# Design review: a minibinder for a Peptostreptococcus A/B barrel protein

The target was a stress-response A/B barrel domain-containing protein from Peptostreptococcus, possibly a single domain of it.

Target sequence: MKHIVLFKFEDRDCLDKVDRLLEETYEKLENTHKVIEGYKFSINCLEDKENNMDIILFVDLASSEALPAYINHPDHQEVLAKLKSLGLKDKSVIDIH

The site consisted mainly of strands bearing hydrophobic side chains, bordered by largely polar loops. The 63-residue binder laid two helices across it and paired its own strand with the target's C-terminal strand.

Starting binder: SEETDEEAREILEELVELLEEILEKYDRNDDEDVLEKAQKHFIKKAKKFAKKSDLVKFREEDA

Predicted starting complex, target first:
């Protein structure tokens, strides 16, 4: 199952901190907690337009049954709260089962 | 139908692979329009297939 997340922030000044936060969190989710099979993300260097997202995050899950353990994990919930405090404006989620 | 759902999944997985390749090479890409078009195309297809397929879900959240 592919779990894909698109993030848009109110201000792009936070993206260096978001980069480090996502890397630290998702490395542990994969290798320490083992609730995901893998991850990858990239910061978009595209012009800042309303419809352009700032970050795309790819999360590989073993199956749709693995989604609750990832979604409800305390470290996942904590990183989302931190992103919101940094000015997260929009989030889109695409699940390909 | 099951066949239509599988085709939608395959199309989106191919678009994911394309996006990953473009994002890895964006510093060396002279055409920023290619990345923007690929992202918009992927999102458009994901929204379309989510309306008609049980294998694709699309959710938007305001923070």
């Amino acid at each position: 199952m592919k779990h894909i997340v698109l993030f848009k922030f109110e201000d792009r000044d936070c993206l260096d901190k978001v980069d480090r936060l996502l890397e630290e969190t998702y490395e542990k989710l994969e290798n320490t907690h083992k609730v995901i099979e893998g991850y990858k993300f990239s910061i978009n260097c595209l012009e800042d337009k309303e419809n352009n997202m700032d970050i795309i995050l790819f999360v590989d899950l073993a199956s749709s049954e693995a989604l609750p353990a990832y979604i409800n994990h305390p470290d996942h919930q904590e990183v989302l709260a931190k992103l919101k405090s940094l000015g997260l404006k929009d989030k889109s989620v695409i699940d390909i089962h | 139908s099951e066949e239509t759902d599988e085709e939608a999944r395959e199309i989106l997985e191919e678009l994911v692979e394309l996006l990953e390749e473009i994002l890895e090479k964006y510093d060396r890409n002279d055409d920023e329009d290619v990345l923007e078009k690929a992202q918009k195309h992927f999102i458009k297809k994901a929204k379309k297939f989510a309306k008609k397929s049980d294998l694709v879900k699309f959710r938007e959240e305001d923070a």

All structures and outcomes here were computed with a structural model and remain unverified by measurement. Each mutant was made from, and compared with, the best design so far, called the incumbent.

## 1. Asp27Glu and Phe58Tyr

Binder Asp27, in helix 1, had no steady target contact, while binder Phe58, on the strand, rested on target Ile94. Together, Asp27Glu and Phe58Tyr worsened predicted binding sharply. No reliable pose emerged. The added hydroxyl may have suited the hydrophobic contact poorly, but neither mutation was tested alone.

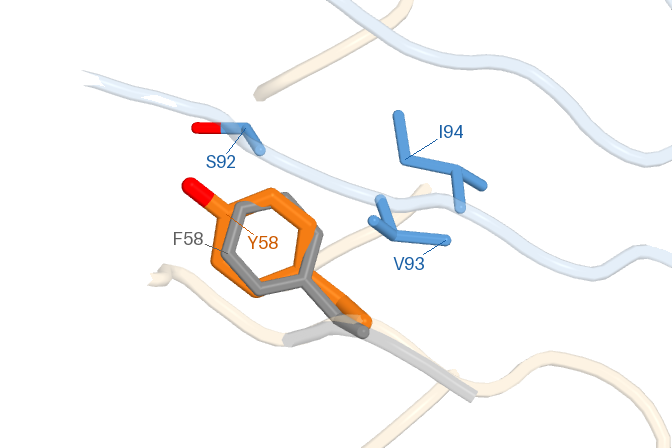
Binder Phe58Tyr beside target Ser92, Val93 and Ile94, with the old side chain gray, the new one orange and target residues blue. The close-ups each come from a single predicted structure, whose polar contacts are dashed; some don't hold up in repeat predictions, and the text doesn't count them.

## 2. Arg9Leu and Leu19Tyr

In binder helix 1, Arg9 lay against target Ile96, and Leu19 grazed target Ile56 and Phe58. The predicted verdict on Arg9Leu with Leu19Tyr was a loss. Tyr19 made fuller contact with both neighbors, but Leu9 lost hold of Ile96, and binder Arg59 lost its salt bridge to target Asp95. Those losses may have outweighed the added packing.

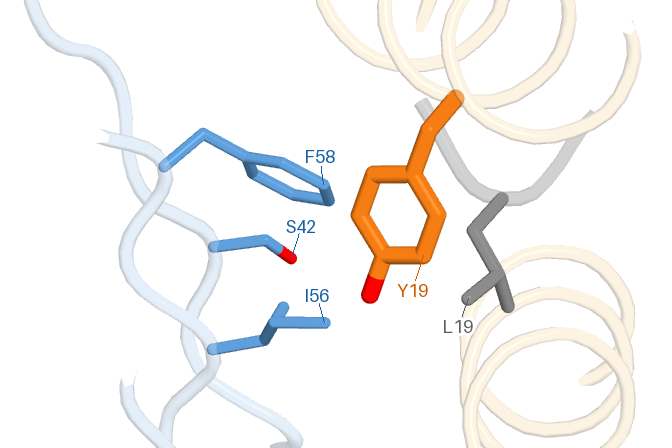
Binder Leu19Tyr with target Ser42, Ile56 and Phe58.

## 3. Leu12Phe and Glu24Gln

Also in helix 1, binder Leu12 touched target Ile96, and binder Glu24 formed a salt bridge with target Lys40. Relative to the incumbent, Leu12Phe with Glu24Gln was predicted to strongly disfavor complex formation. The binder could not be placed with confidence. Crowding by the ring, removal of the charge or both could have been responsible.

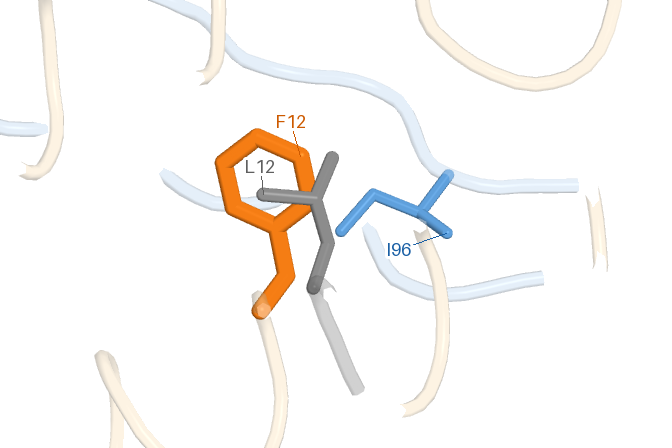
Binder Leu12Phe with target Ile96.

## 4. Leu12Ile

Leu12Ile changed only the binder leucine that met target Ile96. It made the binder's expected affinity much lower. The complex had no dependable pose. Isoleucine is as large as leucine but branches nearer the backbone, so side-chain shape or helix preference probably mattered here.

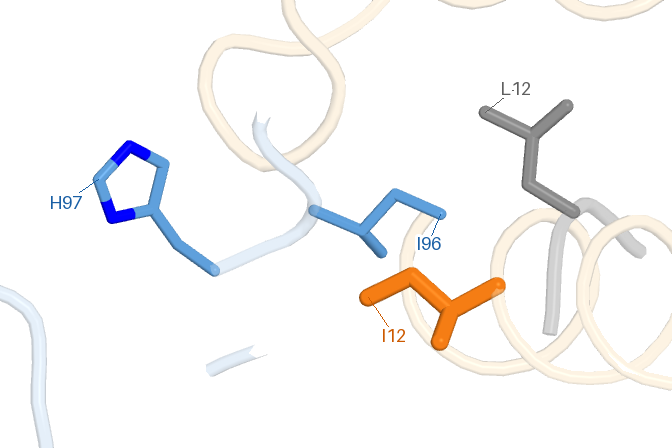
Binder Leu12Ile, overlaid on the earlier pose, with target Ile96 and His97.

## 5. Glu32Asp and Phe42Leu

In binder helix 2, Glu32 leaned on target Leu46, and Phe42 covered target Ile4 and Ile94. Glu32Asp with Phe42Leu made modelled binding far weaker. The binder's position became uncertain. Both side chains shrank, and leucine may have underfilled the ring's space, though its share was not isolated.

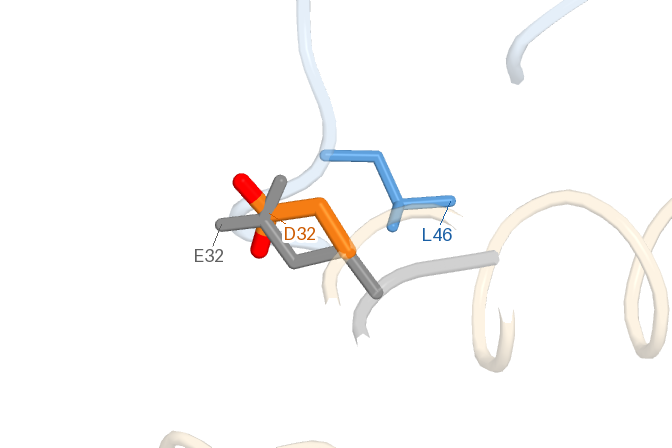
Binder Glu32Asp, overlaid on the earlier pose, with target Leu46.

## 6. Glu20Val and Tyr26Phe

Binder Glu20 and Tyr26, in helix 1, contacted target Phe58 and Cys45, respectively. Placing Glu20Val and Tyr26Phe in this region strongly disfavored predicted binding. No trustworthy arrangement remained to inspect. Valine's low helix preference and the loss of polar groups were both possible causes.

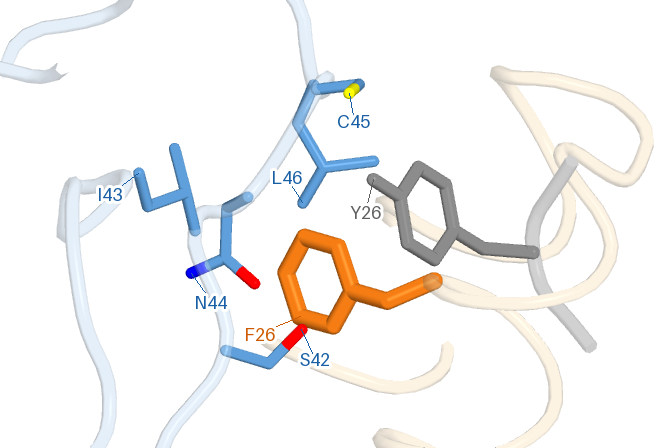
Binder Tyr26Phe, overlaid on the earlier pose, with target Ser42 through Leu46.

## 7. Gln39Gly

Gln39Gly removed a side chain in binder helix 2 that hydrogen-bonded to target Asn44. Its computed consequence was much worse binding. The model found no convincing pose. Glycine cannot make that side-chain bond and tends to loosen helices, so both effects plausibly contributed.

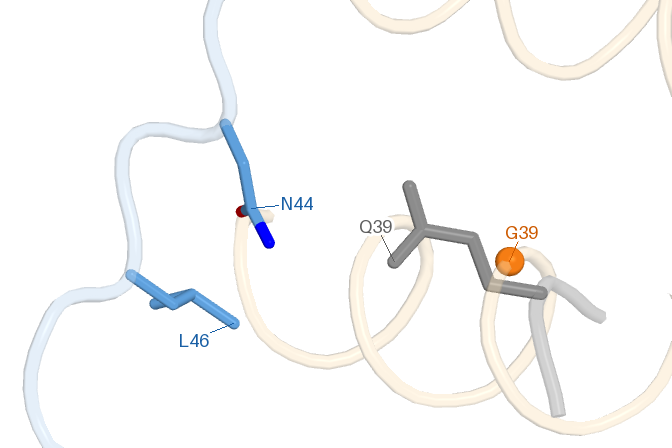
Binder Gln39Gly with target Asn44 and Leu46.

## 8. Leu23Asp and Asp62Trp

Binder Leu23, in helix 1, nestled against target Ser42 and Phe58, while binder Asp62, on the strand, sat near the like-charged target Asp90. For Leu23Asp with Asp62Trp, the predicted verdict was a large loss. The pose was unresolved. Burying a carboxylate at position 23 was a likely cost, but the tryptophan's effect could not be separated.

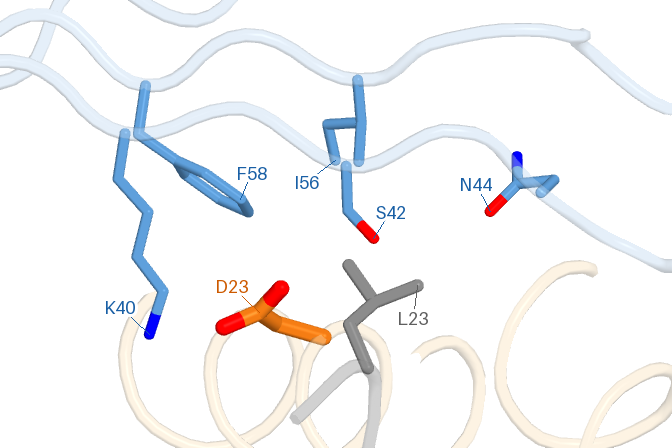
Binder Leu23Asp, overlaid on the earlier pose, with target Ser42, Ile56 and Phe58.

## 9. Ala63Gln

The binder's terminal Ala63 touched target Leu88 and Lys89 and shared a backbone hydrogen bond with the latter. Compared with the incumbent, Ala63Gln was predicted to favor complex formation, and it was carried forward. Gln63 kept the same contacts, which left the gain unexplained.

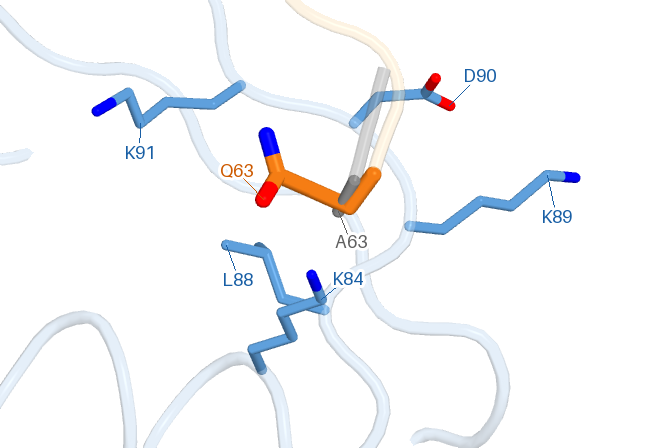
Binder Ala63Gln with target Lys84 and Leu88 through Lys91.

## 10. Arg9His

Arg9His replaced the binder arginine beside target Ile96. It made the design bind worse in the model. His9 still met Ile96 and added a hydrogen bond to the backbone of target His97, so the contacts did not account for the decline. Arginine's charge or helix preference may have helped.

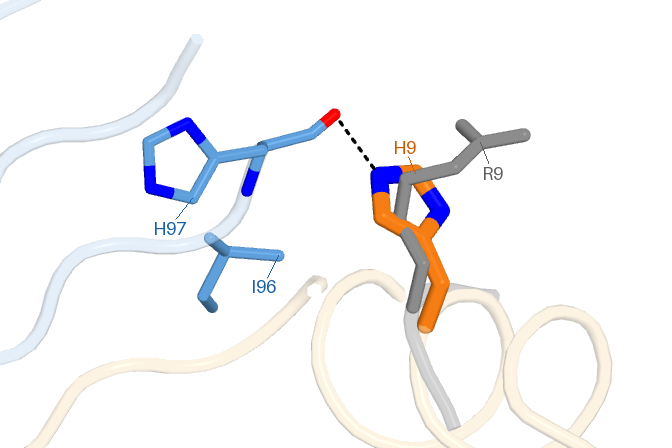
Binder Arg9His with target Ile96 and His97.

## 11. Val16Gln and Lys57Arg

Binder Val16, in helix 1, sat against target Lys2 and Phe58, and binder Lys57 paired backbones with target Asp95. Val16Gln with Lys57Arg made predicted binding much weaker. No well-defined complex resulted. Since arginine could preserve a backbone bond, the polar glutamine was the likelier, though unproven, cause.

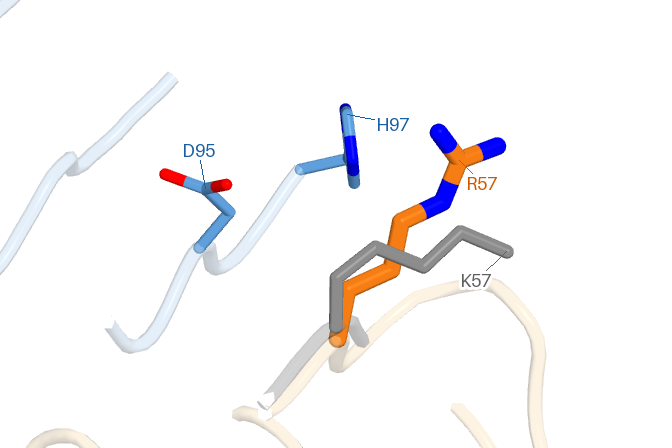
Binder Lys57Arg with target Asp95 and His97.

## 12. Glu32Asp

In the incumbent, binder Glu32 touched target Leu46 and hydrogen-bonded to the backbone of target Glu47. On its own, Glu32Asp disfavored computed binding. Asp32 retained the Leu46 contact but lost the bond, which suggested a cost to keeping a carboxylate there without its partner.

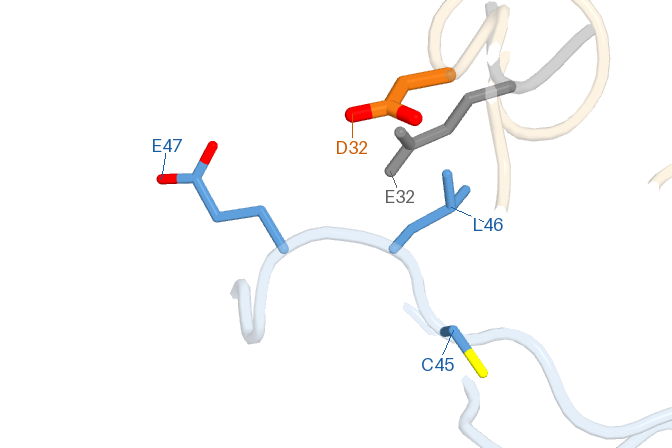
Binder Glu32Asp with target Cys45, Leu46 and Glu47.

## 13. Leu19Gly and Arg59Ser

Binder Leu19 now rested on target Phe58. On the binder strand, Arg59 met target Val93 through both backbone and side chain and formed a salt bridge with target Asp95. With Leu19Gly and Arg59Ser, predicted binding improved, and both joined the incumbent.

Gly19 only brushed the target, and Ser59 kept just the backbone bond. Elsewhere, binder Val16 traded target Phe58 for Ile96, binder Glu20 replaced Glu24 as the partner of target Lys40, binder Ile22 reached target Ile56, and binder Glu36 left target Leu46. Less bulk may have let helix 1 settle differently, but neither mutation could be credited alone.

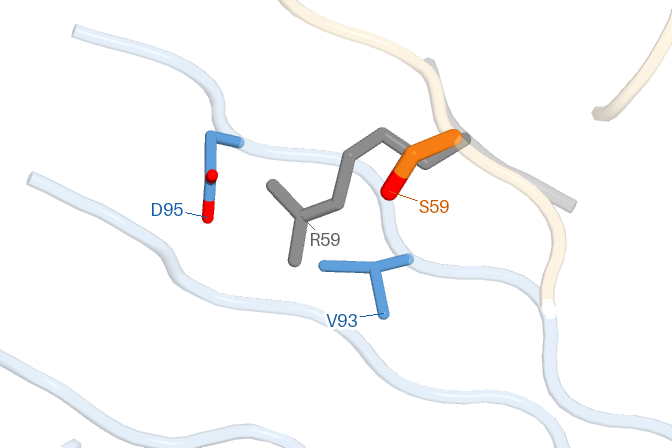
Binder Arg59Ser with target Val93 and Asp95.

## 14. Tyr26Glu and Glu32Met

Binder Tyr26 now lay among target Ser42, Ile43, Asn44, Ile55 and Ile56, with hydrogen bonds to the target backbone at Cys45 and Met53. Binder Glu32 touched target Lys49. Tyr26Glu with Glu32Met was predicted to make the design bind far worse.

Met32 retained Lys49, but Glu26 engaged only Ser42. Binder Glu36 and Gln39 also lost hydrogen bonds to target Asn51 and Asn52, respectively. A charge probably fitted poorly among the isoleucines, although this was not tested separately.

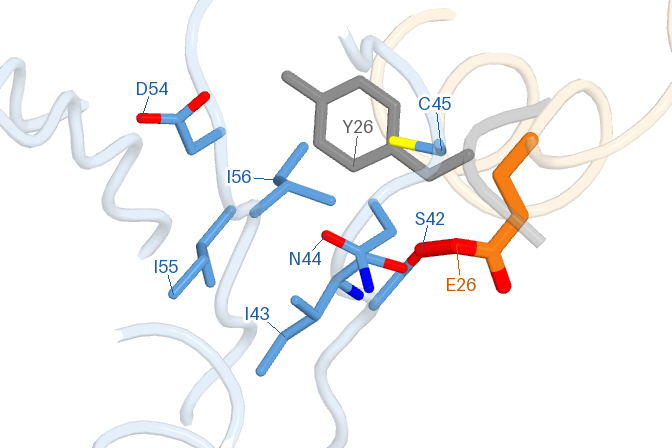
Binder Tyr26Glu with target Ser42 through Cys45 and Asp54 through Ile56.

## 15. Lys57Asn

Binder Lys57 held target Asp95 through a backbone hydrogen bond. Lys57Asn left expected binding about the same and was not kept. Asn57 preserved that bond and added one to target His97, while binder Glu32 came near the like-charged target Asp48. These changes may have cancelled, or simply mattered little.

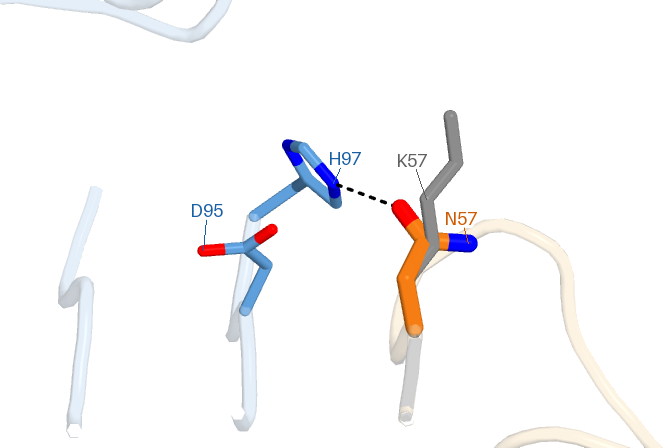
Binder Lys57Asn with target Asp95 and His97.

## 16. Tyr26Met and Glu32Ala

Binder Tyr26 still occupied the patch around target Ile43, Ile55 and Ile56, and binder Glu32 still touched target Lys49. At these interface positions, Tyr26Met with Glu32Ala favored predicted binding, and both were kept.

Met26 preserved the tyrosine's packing partners without its hydrogen bonds. Ala32 contacted target Leu46 and Lys49, and its backbone bonded to target Asn52. Binder Leu35 gained target Asn44 and Asn52, while binder Leu23 lost its packing against target Ser42 and binder Gln39 its bond to Asn52. A flexible hydrophobe and a small neutral residue may together have allowed a closer fit to the target loop.

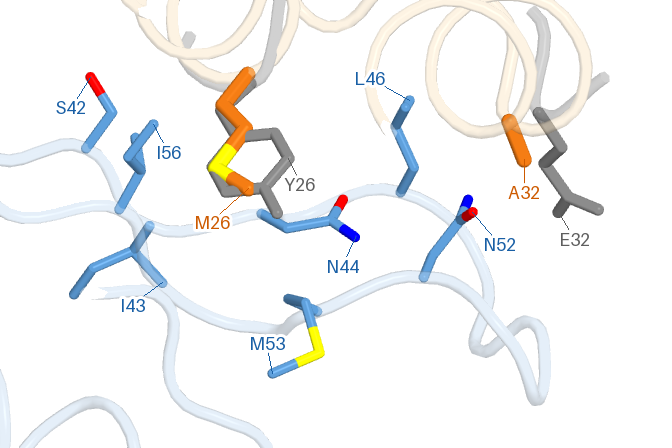
Binder Tyr26Met and Glu32Ala with target Ile43, Asn44, Leu46, Asn52 and Ile56.

## The final design and what the target favored

The best design combined Leu19Gly, Tyr26Met, Glu32Ala, Arg59Ser and Ala63Gln. Its predicted binding was far better than the starting binder's, and its interface was modelled with confidence.

Final binder: SEETDEEAREILEELVELGEEILEKMDRNDDADVLEKAQKHFIKKAKKFAKKSDLVKFSEEDQ

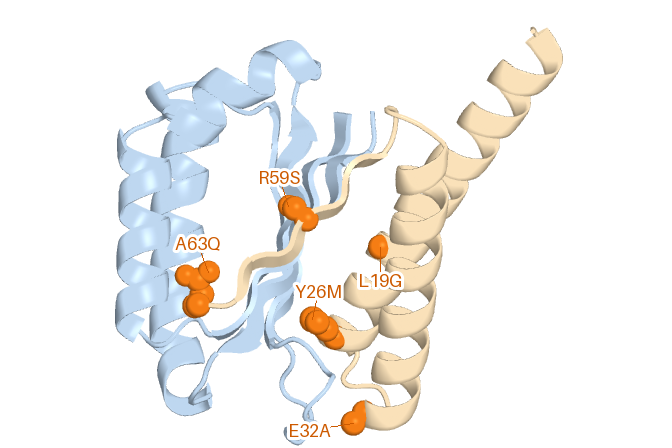
The final complex, with the target pale blue, the binder pale orange and side chains changed from the start as orange spheres.

The predictions favored a hydrophobic face on the binder: Leu12 and Val16 against target Ile96, Ile22, Leu23 and Met26 around target Ile56, and Phe42, Ala46 and Phe58 around target Ile94. Binder positions 55, 57, 59, 61 and 63 paired with the target backbone, and side-chain changes were tolerated at 57, 59 and 63. Acidic binder residues met target lysines, Glu20 at Lys40 and Asp33 and Glu36 at Lys49, while binder Gln39 hydrogen-bonded to the target loop's backbone.

The model also preferred glutamine at binder position 63 and, as pairs, small residues at 19 and 59 and methionine at 26 with alanine at 32. Single mutations argued against histidine at 9, isoleucine at 12, aspartate at 32 and glycine at 39. Less certainly, double mutants argued against acidic residues at 23 or 26, a polar residue at 16 and a smaller one at 42.